# A minibinder against the bacterial Pathogenicity locus protein

A tryptophan, paired with a second one on the same helix, was the most distinctive residue of this site on the bacterial Pathogenicity locus protein. An 88-residue minibinder was mutated against it, and each mutant was compared with the reference, meaning the best design so far. Every structure and binding outcome here was computed, and none came from an experiment.

Target sequence: MPIRSKAKTKTPKLPLTEAERTQLRRAKLLLTEVGSQHPEHLSAQLGTSFERARELIALAAFQSVPSIGPKLAEDLVLLGYYSLSELHGLKGADLIDALEGKYGCQIDPCVEDQLRCVIHHAENPGSDKQWWDFTGERKAYREQHGYPPNRPKPR

Starting binder: ESRAQRSIRRFRRRFPNISEDGWEVFRGFLRQILEDLEDSDDDDVDLSYYGFNEALFKRFFPNADFNEFLEFVEEEGRQRSFFRRLLR

Co-folded model of the target and the binder:
Amino acid sequence: MPIRSKAKTKTPKLPLTEAERTQLRRAKLLLTEVGSQHPEHLSAQLGTSFERARELIALAAFQSVPSIGPKLAEDLVLLGYYSLSELHGLKGADLIDALEGKYGCQIDPCVEDQLRCVIHHAENPGSDKQWWDFTGERKAYREQHGYPPNRPKPR
Amino acid sequence: ESRAQRSIRRFRRRFPNISEDGWEVFRGFLRQILEDLEDSDDDDVDLSYYGFNEALFKRFFPNADFNEFLEFVEEEGRQRSFFRRLLR
């Protein structure tokens, strides 16, 4: 009989090397379990650096958020975030502005909605909201406050 | 009329009951998928990974049949190519 609460866990898409995939199989560690590992333990199991293990854990943890894919997880790591708890109290508008700065160009507005969604889930564990539930909030915010004067050009 | 314009017209005529705000959100969802697959050869889009199922499909298209949507996508060709046409 399926357990309803466990059916909500999705499998993260991780940029594993062949060697890392082999070591996960040998350790019988599921991809869905990576995000809850301690970095030193995962590092030992995979034969990787602490920093690589920390990155993989972060990518997996961010993808545990409903509607959030591997590209947004990579963007959060690019901004220097490695856990959901670090997102608590942040503003999605600030994160997208910083991300556009890193990219040097404007990014699809729905990425801001995804950032708002990830922050929301960091602050509200168990929420069922998806990133498209934040589109209205983003449009209202940008209508009232606009964008930074030094915003990069469109791609 | 371009091929993309024909695809958009045919799709919207077949699945007409989406608001303009819903349409823009749906197109944003398609952009997310395409960006996630940018470095992949895989044309098989795993919609369930993003939480896209029949129930969510009916939020965008409340009077539409999910299986008809899947068939329409298959008839239009490769999923990534079709999604790109809807975004033009």

In the starting model, the binder's second helix laid Val25 and Phe29 against the target's tryptophan pair, Trp131 and Trp132. Binder Gln32 hydrogen-bonded to target Trp131 and the Ser67 backbone. From a binder loop, Tyr49 hydrogen-bonded to target Gln63 and nestled among Lys10, Lys13, Gly69 and Pro70.

## The second helix and the tyrosine loop

Threonine in place of Val25, with proline in place of Leu87, left the binder about as potent as the reference in prediction. Valine had touched target Trp131, Trp132 and Thr135, whereas the more polar threonine kept only Trp131. Position 87, in the fourth helix, had no lasting contact in either form. Neither mutation was kept.

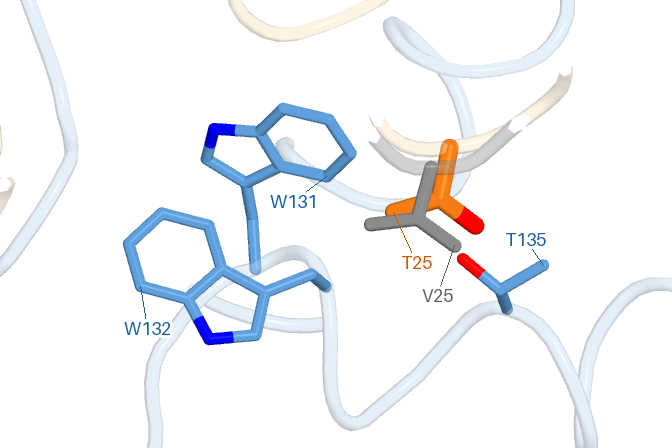
Threonine (orange) in place of binder Val25 (gray), with target Trp131, Trp132 and Thr135 in blue. Dashes in these pictures mark polar contacts in a single prediction; some don't hold up in repeat predictions, and the text doesn't count them.

The form with valine in place of Gly28 and serine in place of Tyr50 was predicted to perform far worse than the reference. Helical Gly28 had grazed target Cys110 and Trp131, and loop residue Tyr50 had brushed the stretch around target Ser67. The mutant could not be placed reliably, so crowding by valine and loss of the aromatic ring were only possible causes.

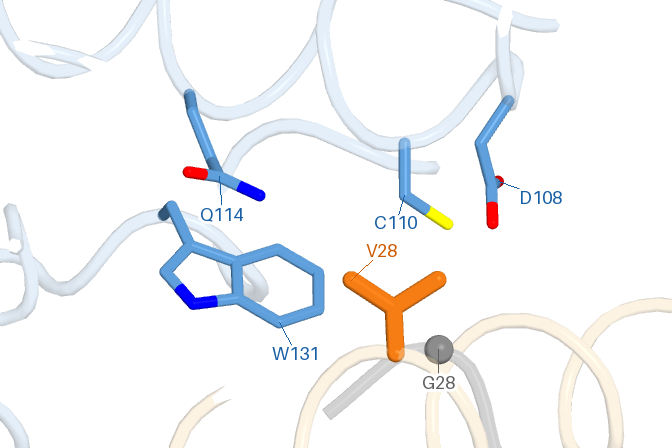
Valine in place of binder Gly28, with target Asp108, Cys110, Gln114 and Trp131.

The mutant with histidine in place of Arg31 and alanine in place of Gln32 was expected to bind far less strongly. Arginine had formed a salt bridge with target Asp108, which the shorter, mostly neutral histidine would struggle to keep, and alanine's side chain cannot make glutamine's hydrogen bonds. No dependable pose emerged, and either loss could have mattered.

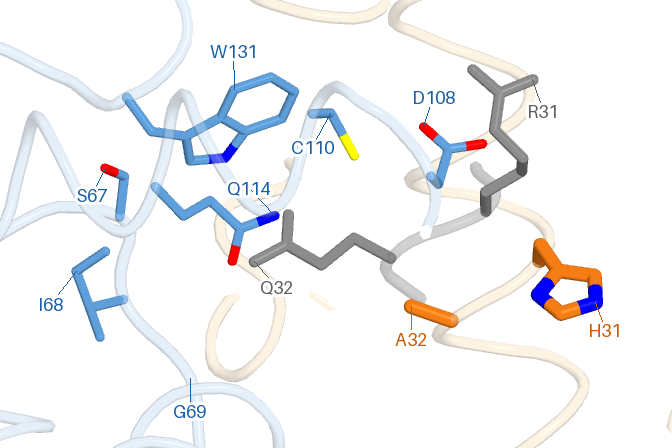
Histidine and alanine in place of binder Arg31 and Gln32, with target Ser67, Asp108, Gln114 and Trp131.

When threonine in place of Gln32 and leucine in place of Tyr49 were set against the reference, computed binding was far inferior. Threonine only skimmed target Gln114 and Trp131, without glutamine's hydrogen bonds. Leucine, lacking tyrosine's ring and hydroxyl, held none of its contacts. A new salt bridge from binder Glu24 to target Arg138 evidently did not compensate.

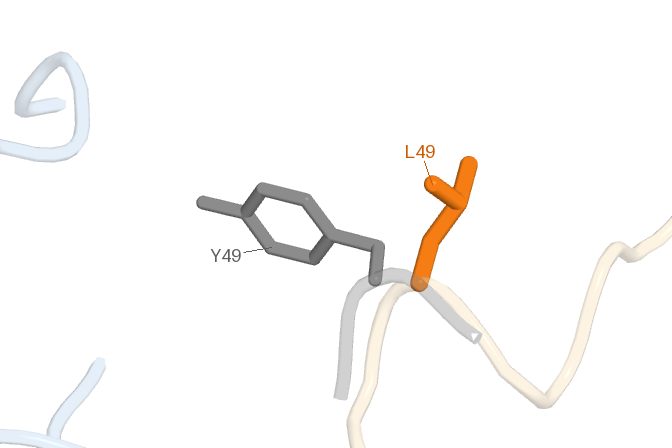
Leucine in place of binder Tyr49, with the old binder laid onto the new pose and no target residue near enough to draw.

Isoleucine in place of Val25, with methionine in place of Gln32, lowered the binder's predicted potency. Isoleucine preserved valine's contacts. Methionine lay against target Gln114 and Trp131 but made neither hydrogen bond, suggesting that filling this space was no substitute for an amide.

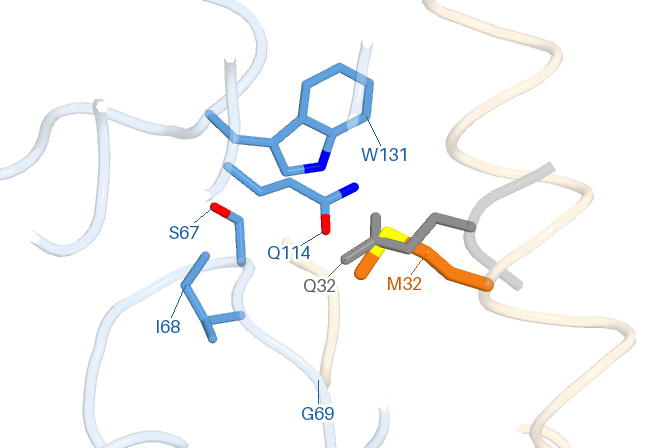
Methionine in place of binder Gln32, with target Ser67, Gln114 and Trp131.

With leucine in place of Gly28 and histidine in place of Tyr50, the binder performed far worse in the model. The light contacts of the original residues gave way to an uncertain pose. Glycine may have allowed a close approach to target Trp131, but again its role could not be separated from that of Tyr50.

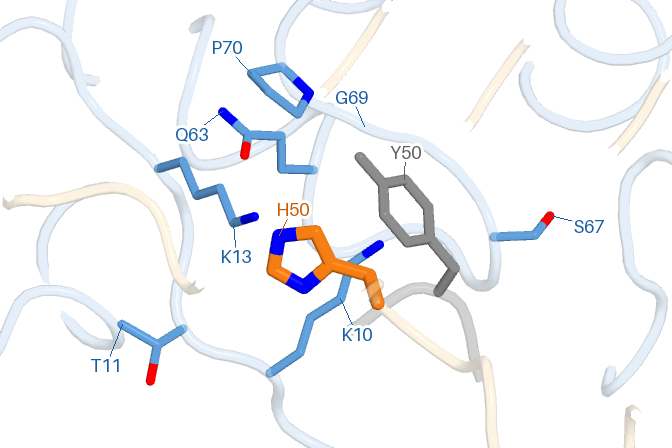
Histidine in place of binder Tyr50, laid onto the earlier design's pose, with target Lys10, Gln63, Ser67 and Pro70.

The mutant carrying serine in place of Gln32 and aspartate in place of Tyr49 was predicted to bind much less strongly. Serine only brushed glutamine's former partners, aspartate found no stable contact, and the binder shifted on the target. A small charged group was probably a poor replacement for a ring resting on target Gly69 and Pro70.

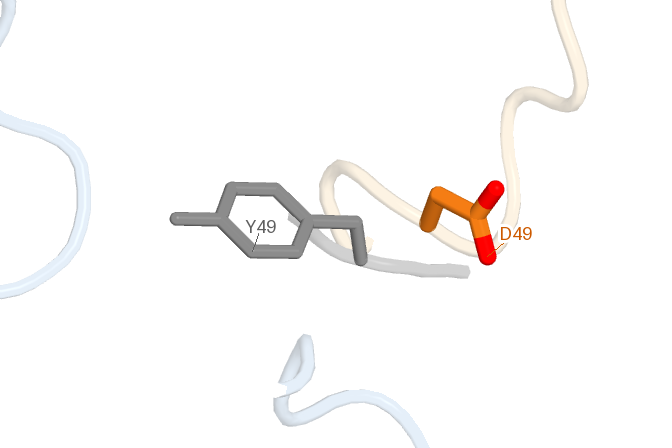
Aspartate in place of binder Tyr49, with the old binder laid onto the new pose and no target residue near enough to draw.

## Around the tryptophan pair

Phenylalanine in place of Val25 was compared with the reference, still the starting design, and its computed binding was indistinguishable. The ring touched both target tryptophans but not Thr135, and binder Gln32 stopped resting against Trp131. Extra bulk seemed tolerated, though the mutation was not kept.

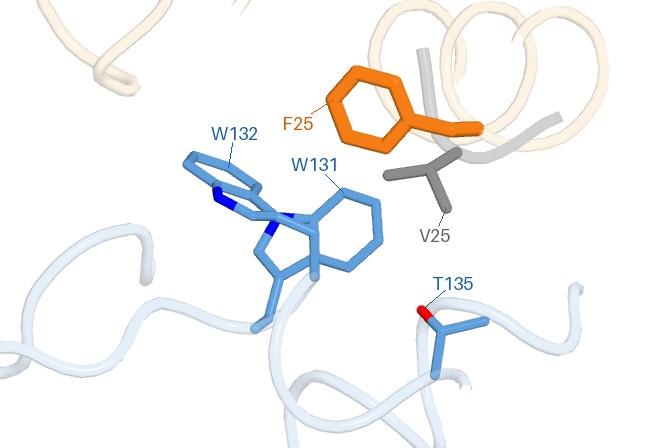
Phenylalanine in place of binder Val25, with target Trp131, Trp132 and Thr135.

Serine in place of Gln32, now alone, rendered the binder far less potent in prediction. No trustworthy pose remained. Serine is polar but was probably too short to link the target's Ser67 backbone with Trp131. Together with the methionine mutant, this suggested that the position needed both reach and hydrogen bonding.

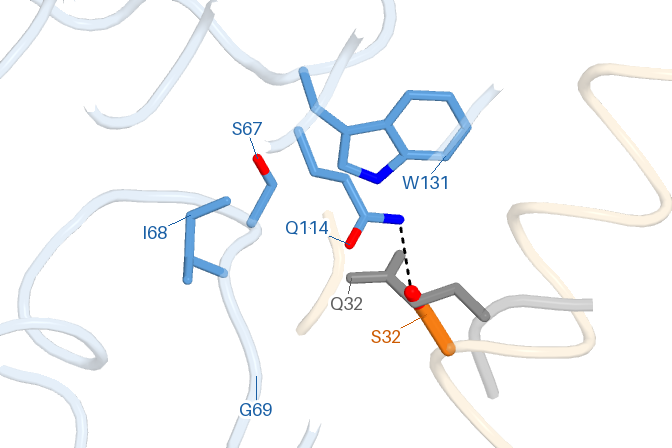
Serine in place of binder Gln32, with target Ser67, Gln114 and Trp131.

The form with tyrosine in place of Phe29 and valine in place of Arg59 was computed to perform far worse. Phe29 had leaned on target Trp132, while Arg59, in the third helix, had paired with target Asp133. Burying a hydroxyl may have been costly, but the pose was too uncertain to tell, and neither mutation was tested alone.

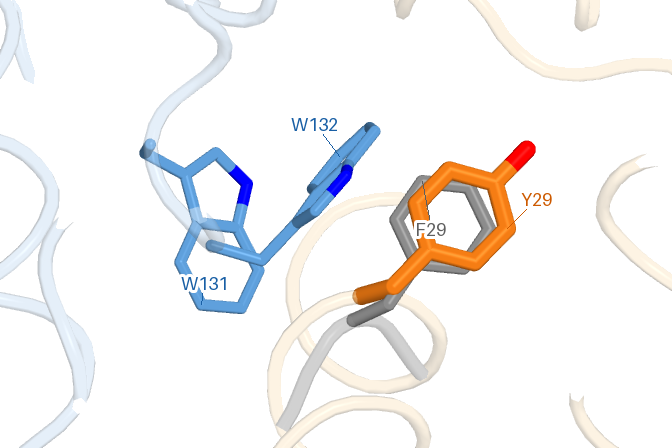
Tyrosine in place of binder Phe29, with target Trp131 and Trp132.

The mutant with isoleucine in place of Val25 and aspartate in place of Leu56 was expected to bind more strongly, and became the reference. Isoleucine touched target Trp131 and Thr135. In the third helix, leucine had simply rested on target Trp132, whereas aspartate also hydrogen-bonded to it and formed a salt bridge with target Arg4. The backbone at binder Tyr50 and Gly51 gained hydrogen bonds to target Ser67 and Gln130, respectively. These polar links plausibly helped, although neither mutation could take sole credit.

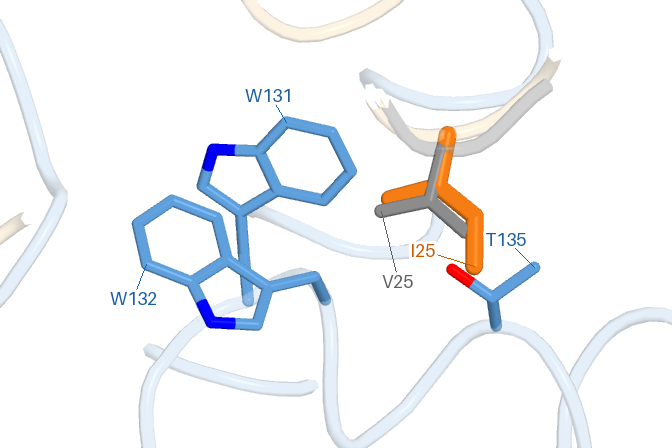
Isoleucine in place of binder Val25, with target Trp131, Trp132 and Thr135.

## The loop and the third and fourth helices

Glutamate in place of Asp42 was set against this reference, and its predicted binding was superior, so it was carried forward. Neither loop residue held a steady contact, and binder Asp36 lost its touch on target Gly69. The contacts did not explain the gain.

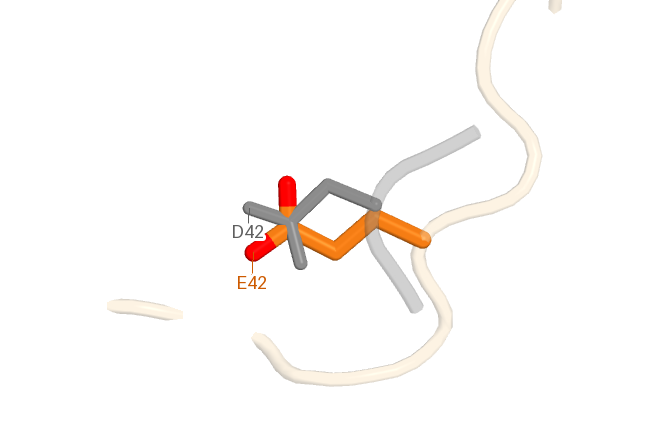
Glutamate in place of binder Asp42, with no target residue near enough to draw.

Asparagine in place of Gly51, with histidine in place of Arg59, raised predicted potency, and both joined the reference. Glycine had bonded to target Arg4 and Gln130 through backbone hydrogen bonds. Asparagine kept the Arg4 link and both hydrogen-bonded to and lay against Gln130, as suits two amides. Histidine gave up the bridge to target Asp133, while binder Arg27, Asp39 and Glu42 gained bridges to target Asp108, Lys71 and Lys13, respectively. The gains apparently outweighed the losses, which included hydrogen bonds from binder Asp36, Tyr50 and Asp56.

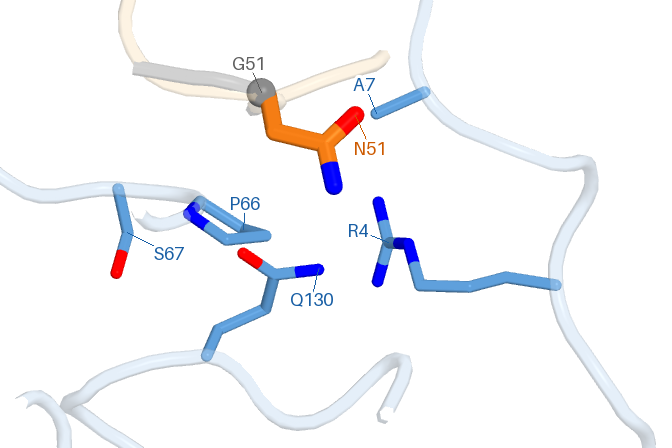
Asparagine in place of binder Gly51, with target Arg4, Ser67 and Gln130.

The form with alanine in place of Ser81 and arginine in place of Leu87 performed on a par with the reference in the model, and was set aside. Neither fourth-helix position engaged the target consistently before or after, which fitted the neutral result.

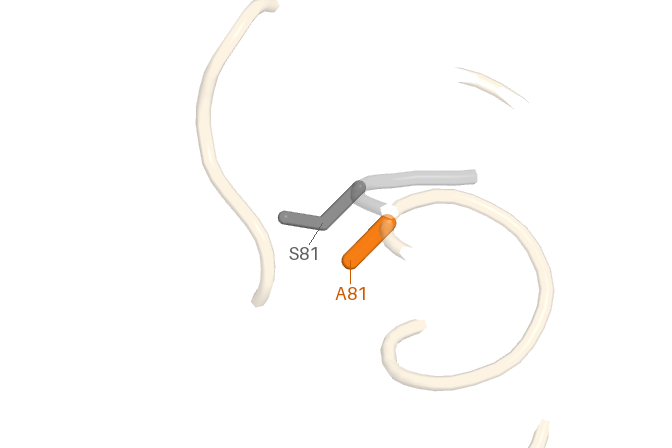
Alanine in place of binder Ser81, with no target residue near enough to draw.

The mutant with alanine in place of Asp56 and arginine in place of His59 was predicted to bind about as strongly, and was not kept. Alanine traded the bridge to target Arg4 for contact with Trp132, and arginine restored the bridge to target Asp133. Binder Phe60 also reached Trp132, while the bridges from binder Arg27, Asp39 and Glu42 disappeared. The exchanges seemed to cancel.

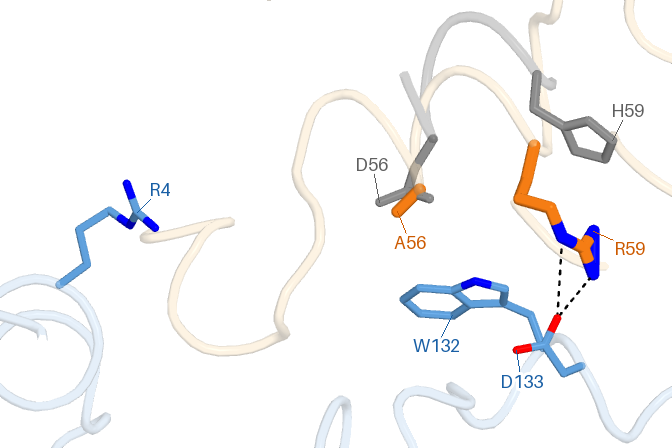
Alanine and arginine in place of binder Asp56 and His59, with target Arg4, Trp132 and Asp133.

## The whole interface

The best design carried Ile25, Glu42, Asn51, Asp56 and His59. Its interface was modelled with confidence, and its predicted binding was far better than that of the start.

Final binder: ESRAQRSIRRFRRRFPNISEDGWEIFRGFLRQILEDLEDSDEDDVDLSYYNFNEADFKHFFPNADFNEFLEFVEEEGRQRSFFRRLLR

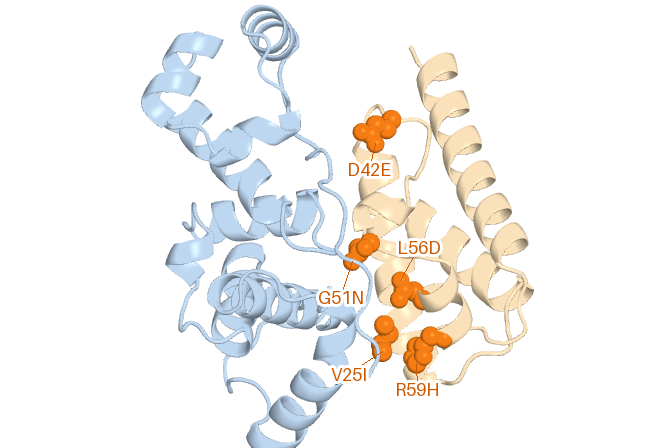
The final complex, with the target pale blue, the binder pale orange and the side chains that differ from the start as orange spheres.

The predictions favored glutamine at binder position 32, long and polar enough to link target Ser67 and Trp131. They also favored keeping Gly28, Phe29, Arg31, Tyr49 and Tyr50, although that evidence came only from paired mutations. Position 25 accepted side chains of several sizes against the tryptophans.

Around this core, the favored binder offered an amide at position 51 to target Gln130, basic side chains to Asp108, and acidic ones to Arg4, Lys13, Lys71 and Lys139, though some of these salt bridges appeared exchangeable. The changes to avoid were a short or nonpolar residue at position 32 and, less certainly, added bulk at position 28 or loss of the loop tyrosines.